# Fitting a nanobody to a PIN-family toxin

Hydrophobic side chains are easy to bury, but charges and backbone groups need partners if they are to give up their water. A binder faced both demands at this site on a putative bacterial PIN-family toxin, where greasy helical surfaces sit among polar loops, acids and bases.

Target sequence: MPRVRVVLDTNILVCALITKNTPPDELYQAWLRNDIELVTSDAQIDEVTDVLARPRLRKFVDSDEAAQMVAAIHRHAVVLSGVPVTKRSPDPKDDPILAVAVAGNAELVVSGDRSDMLALGDVEGIPILSAREALSIALKAKSSDDA

Starting nanobody: QVQLVESGGGLVQAGGSLRLSCAVSGRNFYPVAAGWFRQAPGKEREFVATIYYNRDETLYADSVKGRFTISRDTAKNMVFLQMNSLKIEDTALYYCAVEVIEFEGSSSSIILNDYWGQGTQVTVSS

Predicted structure:
Amino acid sequence: MPRVRVVLDTNILVCALITKNTPPDELYQAWLRNDIELVTSDAQIDEVTDVLARPRLRKFVDSDEAAQMVAAIHRHAVVLSGVPVTKRSPDPKDDPILAVAVAGNAELVVSGDRSDMLALGDVEGIPILSAREALSIALKAKSSDDA
Amino acid sequence: QVQLVESGGGLVQAGGSLRLSCAVSGRNFYPVAAGWFRQAPGKEREFVATIYYNRDETLYADSVKGRFTISRDTAKNMVFLQMNSLKIEDTALYYCAVEVIEFEGSSSSIILNDYWGQGTQVTVSS
Repeated sequence: MPRVRVVLDTNILVCALITKNTPPDELYQAWLRNDIELVTSDAQIDEVTDVLARPRLRKFVDSDEAAQMVAAIHRHAVVLSGVPVTKRSPDPKDDPILAVAVAGNAELVVSGDRSDMLALGDVEGIPILSAREALSIALKAKSSDDA
Repeated sequence: QVQLVESGGGLVQAGGSLRLSCAVSGRNFYPVAAGWFRQAPGKEREFVATIYYNRDETLYADSVKGRFTISRDTAKNMVFLQMNSLKIEDTALYYCAVEVIEFEGSSSSIILNDYWGQGTQVTVSS
């Protein structure tokens, strides 16, 4: 089966580097193993880079780890440019992520944001799931392909 | 909301051992660091040990190096302090603390918060 195409919101990508053996970390590792396909944008890559540069986060993620993630995204993710952004969320900072999901034909959007992103439930039929829910789907699809 | 409950304190003779436990509970958080601190009567709270979850890197106060070991069980959200070769000067109220990532209402909004337990008493007698 083809790999599941996912959008991981920015805080999921950041948490993947900061935590170990958590659903965000496991999704990131699944992507590195080529078990899922990541869809992102130049704008999101810039956002990830900016968040990872914040001083309080530096004690958890050094600059080499941050640079390795950003480089891996450039090399192996589907990176979209010039994605038109429309209003879809009560928080306008979510709209670029949702726009990437629609433009990139993502099958899942993964977020930890209960108040806005998860509360939407979906964007144009693309489900918005927690990291744990998304990981369950990714592992199930992989298991079927390996059988 | 994140809550911490310490246990395992008590009275022990000098040279003895105790294991402190800290149960971390709550929803929608990812712990990134945990630590133990202590406060003796009339003294300021002082650092004892920290573990960083990303690399399992540990740091210890000089006064406890080689005697105390911090560890964690990620599956159970537990943090531990194994205290060996206890000395009278180790007598204090011991606090667990965690630093966690919590989410706020946007994809780029990350909040680092510190949470503290109420403490567990360790008393070392001669």

All structures and binding changes here came from computation, not from experiment. Residues are numbered sequentially along each chain, rather than by an antibody scheme. Each step was applied to the running best and compared with it, beginning with a nanobody that had no reliable modelled pose.

## The hydrophobic face

Step 1, p.Phe103His, was predicted to be neutral. It put a more polar ring into CDR3, but neither version docked convincingly, so there were no contacts to interpret. Phe103 stayed.

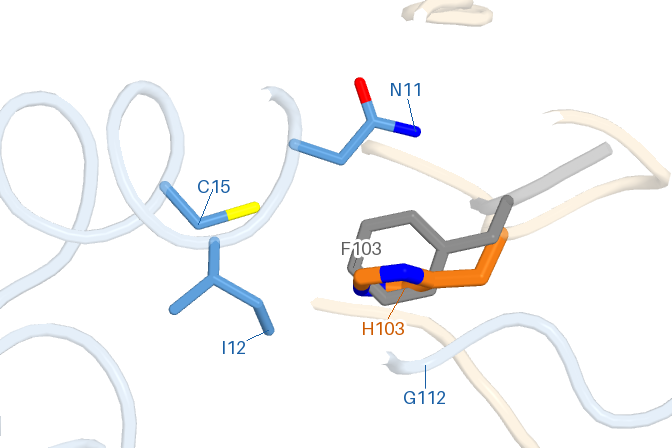
The p.Phe103His change near target Asn11, Cys15 and Gly112, with the old side chain gray, the new one orange and target residues blue. Throughout, dashed lines are the polar contacts of just the one model drawn; the discussion ignores those that don't recur across predictions.

Step 2, p.Val32Ala in CDR1, gave a large predicted gain and became the running best. A credible pose emerged, with Ala32 resting against the target's Phe60. A lone methyl group may have let the loop approach that ring more comfortably than branched valine could.

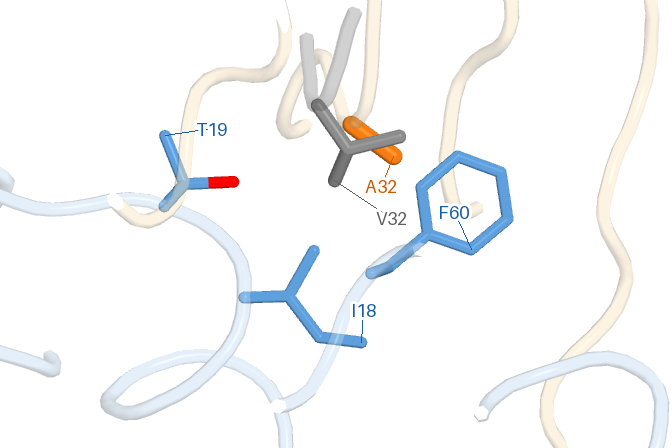
The p.Val32Ala change with target Ile18, Thr19 and Phe60.

Step 3, p.Arg27Tyr/p.Tyr30Glu/p.Ser106Gly, was expected to hurt badly, and the pose became uncertain. Binder Tyr30 had covered target Cys15, Thr22 and Pro24, a poor setting for a carboxylate, and binder Ser106 had touched target Lys93. Removing Arg27 from beside the target's like-charged Arg114 might have offered some relief, but the set was discarded.

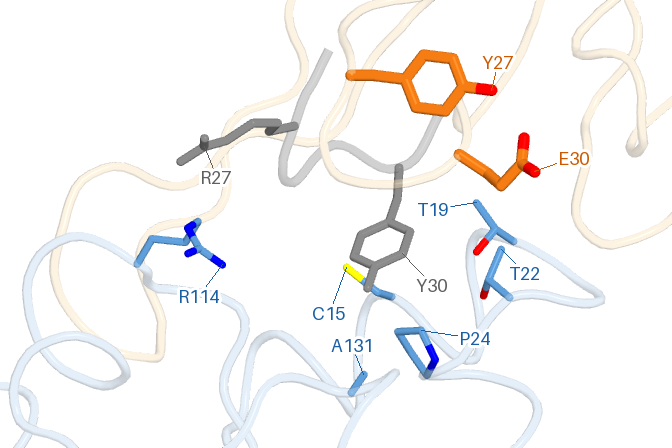
The p.Tyr30Glu and p.Arg27Tyr changes with target Cys15, Thr22, Pro24 and Arg114.

A predicted loss followed in step 4, p.Ala32Leu/p.Ala33Met/p.Arg55Tyr. The larger residues at 32 and 33 still met target Phe60, and Leu32 also reached Ile18, while position 55 stayed peripheral. However, binder Pro31 and Tyr53 lost their backbone hydrogen bonds to target Thr19 and Lys20. The added bulk perhaps displaced the loops.

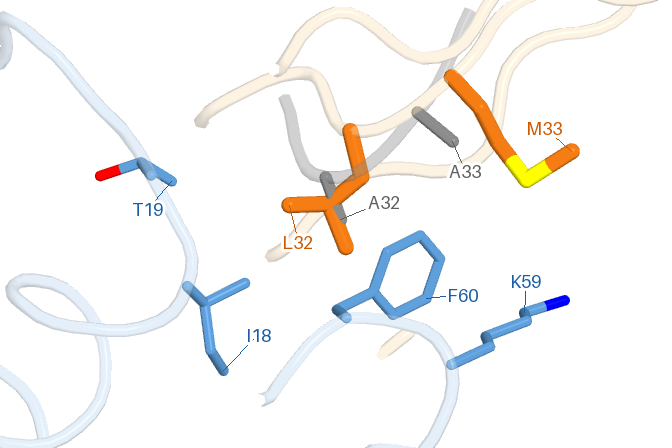
The p.Ala32Leu and p.Ala33Met changes with target Ile18, Lys59 and Phe60.

Step 5, p.Pro31Ile/p.Asn54Ser/p.Ile101Leu, was predicted to strengthen binding and was carried forward. In CDR2, Asn54 had hydrogen-bonded to target Glu65 and the Leu17 backbone. The shorter Ser54 bonded to the Phe60 backbone instead, nestled against Ile18 and Phe60, and kept the main-chain link to Ile18. Binder Ile31 only grazed target Thr19, and Leu101 retained contact with Ile18 but not Cys15. No single change could claim the credit.

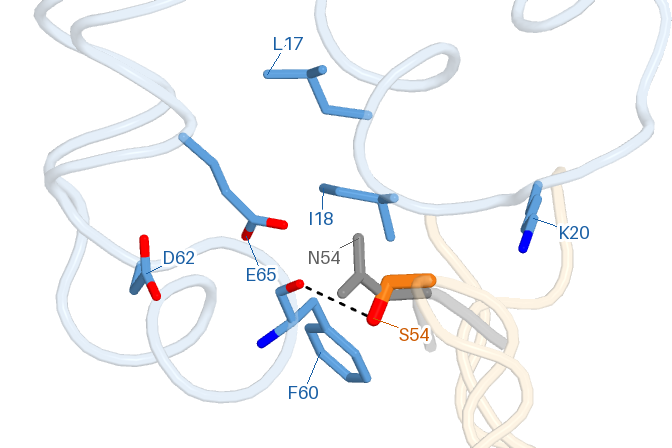
The p.Asn54Ser change with target Leu17, Ile18, Phe60 and Glu65.

## CDR3 along the target's Asn11

Step 6, p.Gly105Phe/p.Ser107Thr/p.Ile110Gly, was predicted to be damaging. Gly105 had made backbone hydrogen bonds to target Asn11 and Asp113, which vanished with phenylalanine, and Thr107 only brushed target Lys93. Gly110 gave up isoleucine's packing on target Asn11 and Val14 and its backbone bond to Arg54. The loop seemed to have lost both polar and hydrophobic footholds.

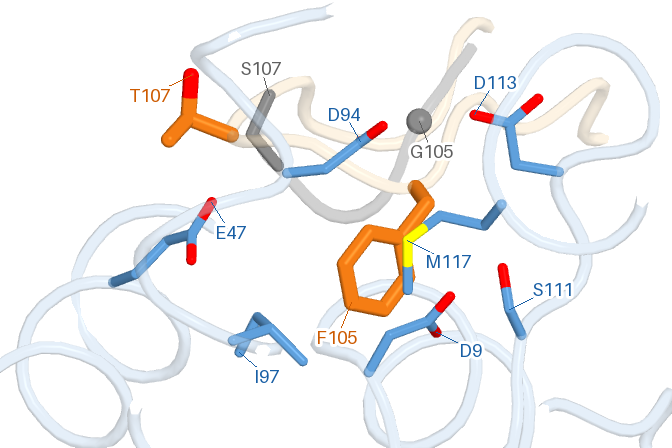
The p.Gly105Phe and p.Ser107Thr changes with target Asp9, Asp94 and Asp113.

Step 7, p.Tyr30Leu/p.Arg55Asp/p.Ile110Ser, brought a large predicted loss and left no dependable pose. Binder Arg55 had formed salt bridges with target Asp62 and Glu65, which aspartate would probably repel. The set also removed the Tyr30 ring from target Cys15 and Pro24, and the Ile110 side chain from Asn11 and Val14. Any of these could have mattered.

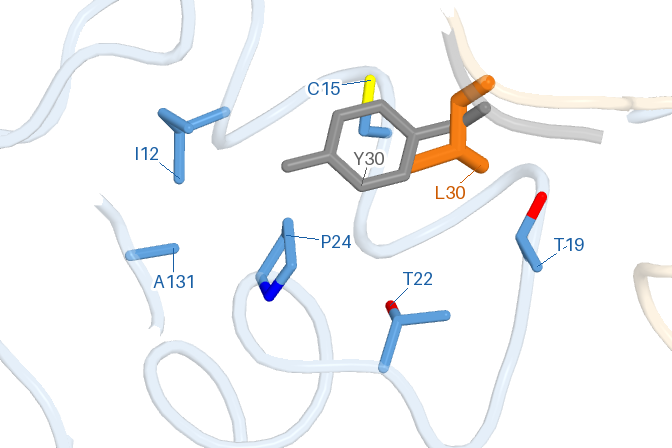
The p.Tyr30Leu change with target Cys15, Thr19, Thr22 and Pro24.

Step 8, p.Ser109Gly, was expected to help and gave a new running best. Ser109 had no lasting target contact, and glycine only skimmed Asn11. Around it, though, binder Phe103 settled on target Cys15, Ser107 met Asp9, and the Ser106 backbone bonded to Asn11, while bonds to target Asp94, Asp113 and Arg114 disappeared. Glycine's backbone freedom plausibly let CDR3 reseat itself.

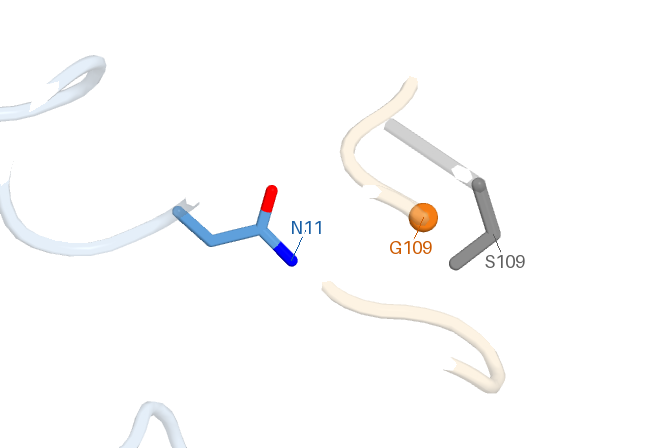
The p.Ser109Gly change with target Asn11.

Step 9, p.Ile110Leu, was predicted to be tolerated. Leucine kept the backbone bond to target Arg54, lost the one to Asn11, and lay against Asn11, Val14 and Cys15. The two aliphatic isomers apparently served about equally well, and Ile110 remained.

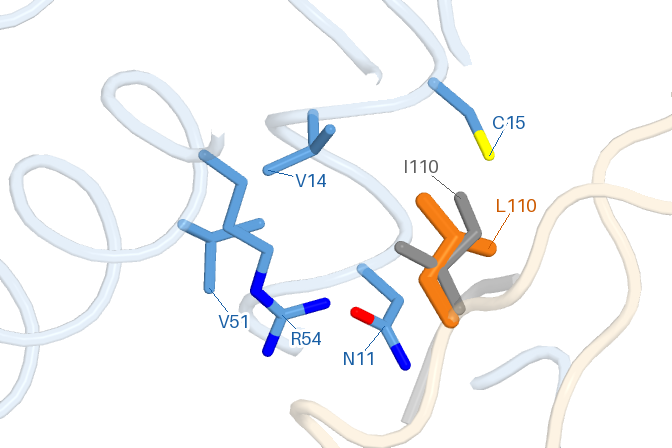
The p.Ile110Leu change with target Asn11, Val14, Cys15 and Arg54.

## CDR1 and CDR2 beside the target's Ile18 and Thr19

Step 10, p.Tyr30Ile, was predicted to weaken binding sharply. Tyrosine had spanned target Cys15, Thr19, Thr22 and Pro24, whereas isoleucine reached only Cys15 and Thr19. Binder Ser106 and Ser107 also lost hydrogen bonds to target Asn11. Together with the earlier glutamate and leucine variants, this suggested that the patch needed the reach of a broad ring.

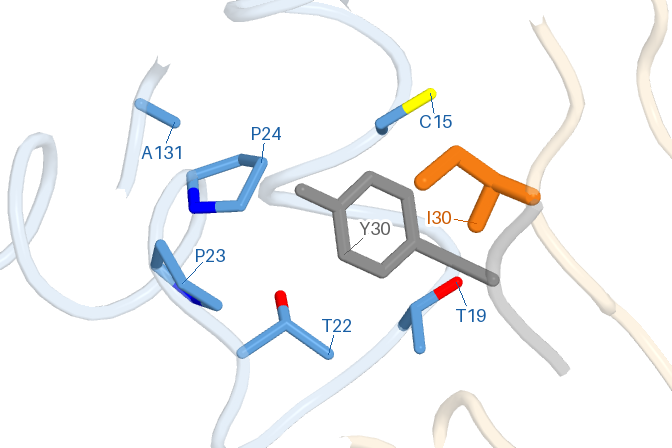
The p.Tyr30Ile change with target Cys15, Thr19, Thr22 and Pro24.

Step 11, p.Ile31Pro/p.Ala32Val/p.Ser54Asn, was expected to hurt a great deal. These starting residues fitted the running best poorly. Pro31 lacked the backbone bond that Ile31 now made to target Thr19, and Asn54 kept its bond to Phe60 but let go of Ile18. Val32 touched both Ile18 and Phe60, yet binder Tyr53 and Arg72 lost their bonds to the target's Lys20 backbone, as though the loops had been nudged away.

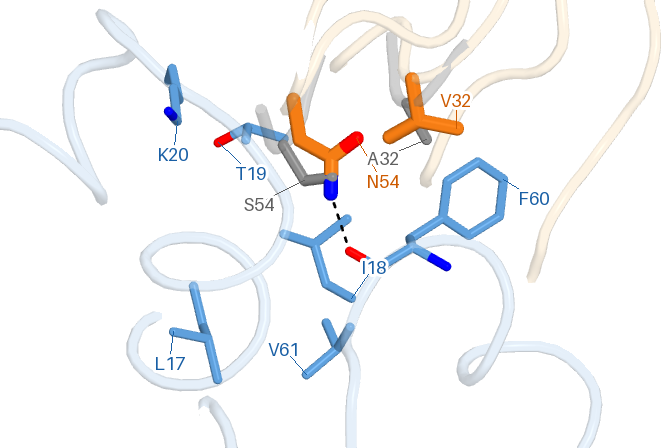
The p.Ser54Asn and p.Ala32Val changes with target Ile18, Thr19, Lys20 and Phe60.

Step 12, p.Ser54Val, produced a predicted loss. Valine preserved the packing and main-chain link with target Ile18, but had no hydroxyl to offer the Phe60 backbone. New contacts elsewhere, including a salt bridge from binder Glu99 to target Arg56, did not compensate. A wholly nonpolar side chain probably suited this spot less well.

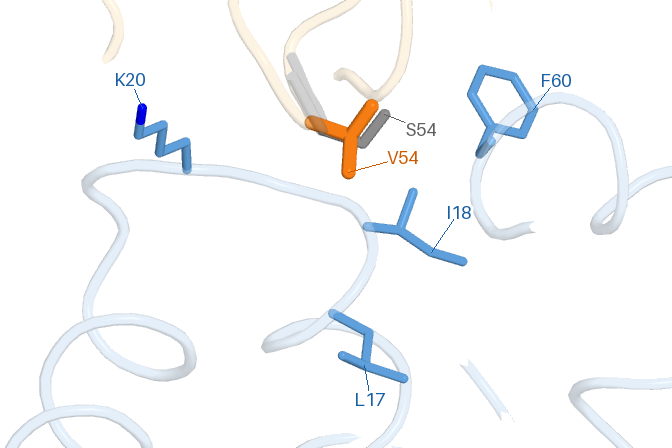
The p.Ser54Val change with target Leu17, Ile18, Lys20 and Phe60.

## The polar edges of the site

Step 13, p.Ser106Gly/p.Ser107Asp/p.Ile110Thr, was predicted to weaken binding. Both serines had held target Asn11 through their backbones, but their replacements merely grazed Asp91 and Lys93. Thr110 bonded to Asn11 while losing target Arg54. An added carboxylate near the target's Asp9 may have been unwelcome, although it was not tested alone.

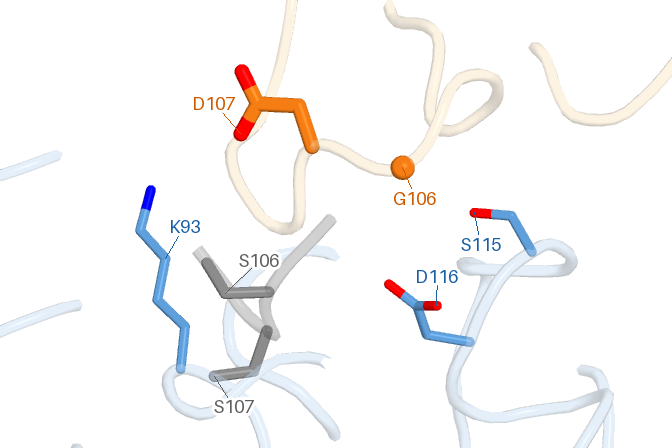
The p.Ser107Asp and p.Ser106Gly changes with target Lys93, Ser115 and Asp116, the old binder being overlaid on the new pose.

For step 14, p.Asn28Ser, the prediction was essentially unchanged. Asn28 had no stable partner, while serine touched and hydrogen-bonded to target Arg114. Such a bond may do little more than replace one to water, and the change was not kept.

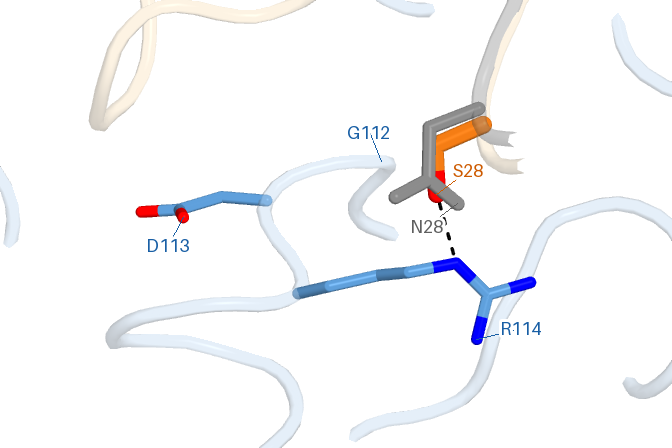
The p.Asn28Ser change with target Gly112, Asp113 and Arg114.

Step 15, p.Ile31Arg, was expected to hurt. The backbone bond to target Thr19 survived, and the charged side chain found no partner. Elsewhere, framework Arg72 lost its bond to target Lys20, and binder Ser107 shifted from Asp9 toward Thr10 and Ile97. The local contacts did not explain the result.

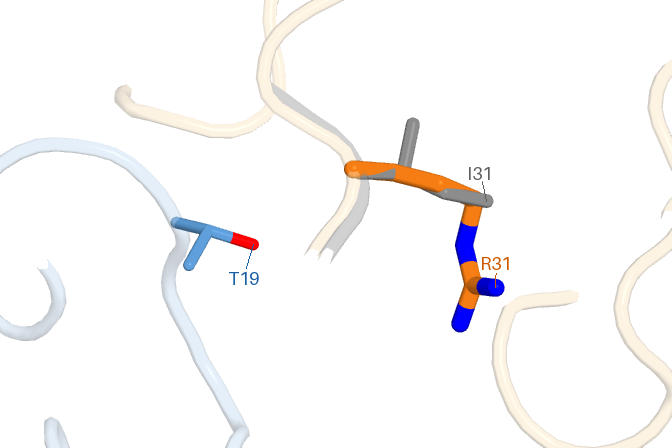
The p.Ile31Arg change with target Thr19.

Step 16, p.Tyr52Gly/p.Ser54Thr/p.Ser106Thr, was predicted to be tolerated, without displacing the running best. Tyr52's contact with target Phe60 disappeared, but binder Ala33 took up packing there. Thr54 hydrogen-bonded to the Ile18 backbone rather than to Phe60, an option valine had lacked. Thr106 kept its bond to target Asn11 but left Lys93. Gains and losses may have cancelled.

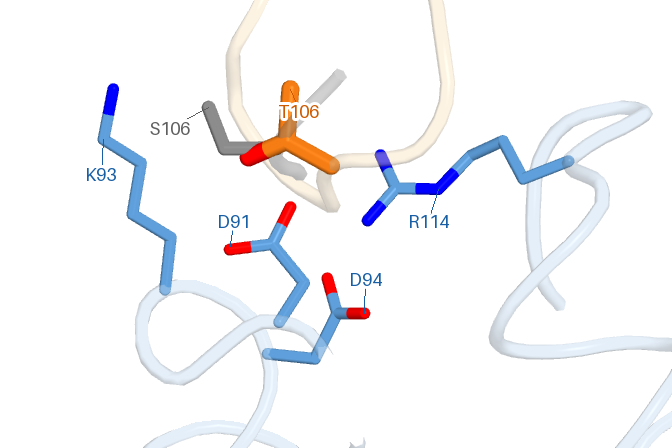
The p.Ser106Thr change with target Asp91, Lys93, Asp94 and Arg114.

Step 17, p.Ile31Trp, was predicted to be damaging. Like arginine, tryptophan kept the backbone bond to target Thr19 and added no contact of its own. Binder Arg72 again lost target Lys20, and Ser107 lost Asp9, though new salt bridges formed to target Arg56. The repetition suggested that large side chains here disturbed the wider fit.

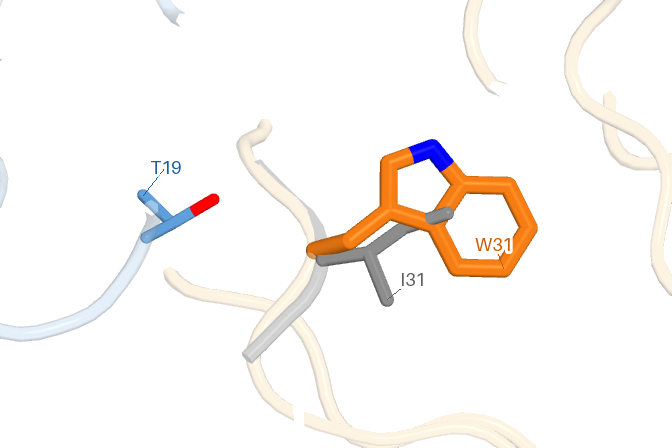
The p.Ile31Trp change with target Thr19.

Step 18, p.Asn28Gln/p.Glu104Ile/p.Ser107Gly, was predicted to be advantageous and was kept. The longer Gln28 reached the target's Gly112 backbone and lay against Arg114. Gly107 retained the main-chain link to target Asn11 and now hydrogen-bonded to Asp9 rather than just touching it, while its neighbours rearranged their bonds. Position 104 made no persistent contact either way, although losing a negative charge near target acids might have helped. The individual contributions remained unresolved.

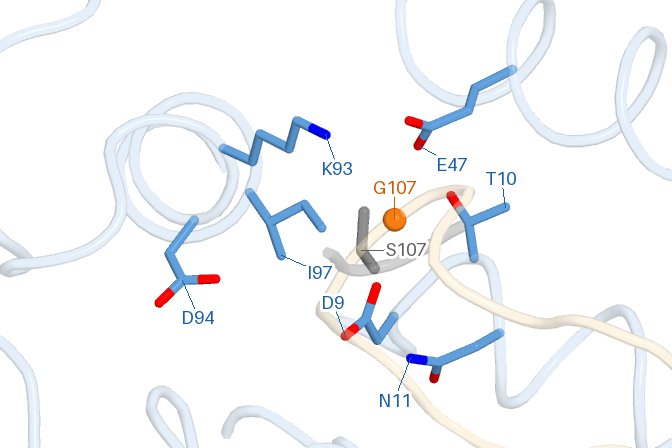
The p.Ser107Gly change with target Asp9, Asn11, Glu47 and Asp94.

## The whole interface

That design was the best overall, with a confidently modelled interface and a large predicted gain over the start. It carried p.Asn28Gln/p.Pro31Ile/p.Val32Ala/p.Asn54Ser/p.Ile101Leu/p.Glu104Ile/p.Ser107Gly/p.Ser109Gly.

Final nanobody: QVQLVESGGGLVQAGGSLRLSCAVSGRQFYIAAAGWFRQAPGKEREFVATIYYSRDETLYADSVKGRFTISRDTAKNMVFLQMNSLKIEDTALYYCAVEVLEFIGSGSGIILNDYWGQGTQVTVSS

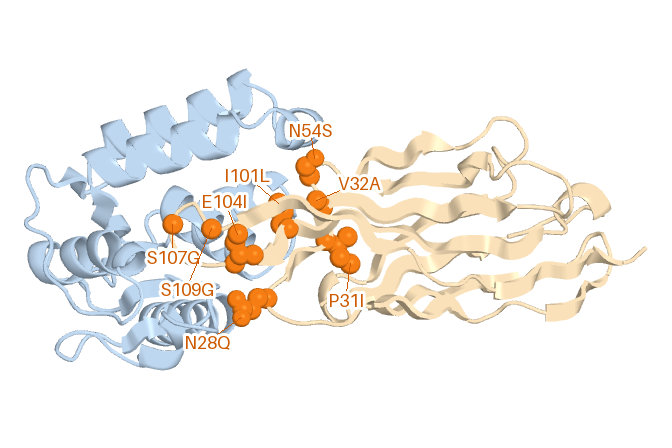
The final complex, with the target pale blue, the binder pale orange and side chains that differ from the start as orange spheres.

The predictions favored a close fit over added bulk. On the binder, that meant tyrosine at 30 across the target's Cys15–Pro24 patch, alanine at 32 against Phe60, and a small hydroxyl-bearing residue at 54 beside Ile18. Isoleucine suited position 31, and either isoleucine or leucine suited 110. Binder Leu101, Phe103 and Leu112 supplied further hydrophobic packing.

For the polar region, the predictions favored a small-residue CDR3, with glycine at 109 and backbone bonds from positions 105–108 to target Asp9, Asn11, Glu47 and Asp113. In the final model, binder Arg55, Glu99 and Asp114 paired with target Glu65, Lys59 and Arg56, respectively.

The predictions argued against replacing the ring at 30, placing large residues at 31, enlarging 32 or making 54 nonpolar. Less certainly, because these appeared only in combinations, they also disfavored acids at 55 or 107, bulk at 105, and small or polar residues at 110.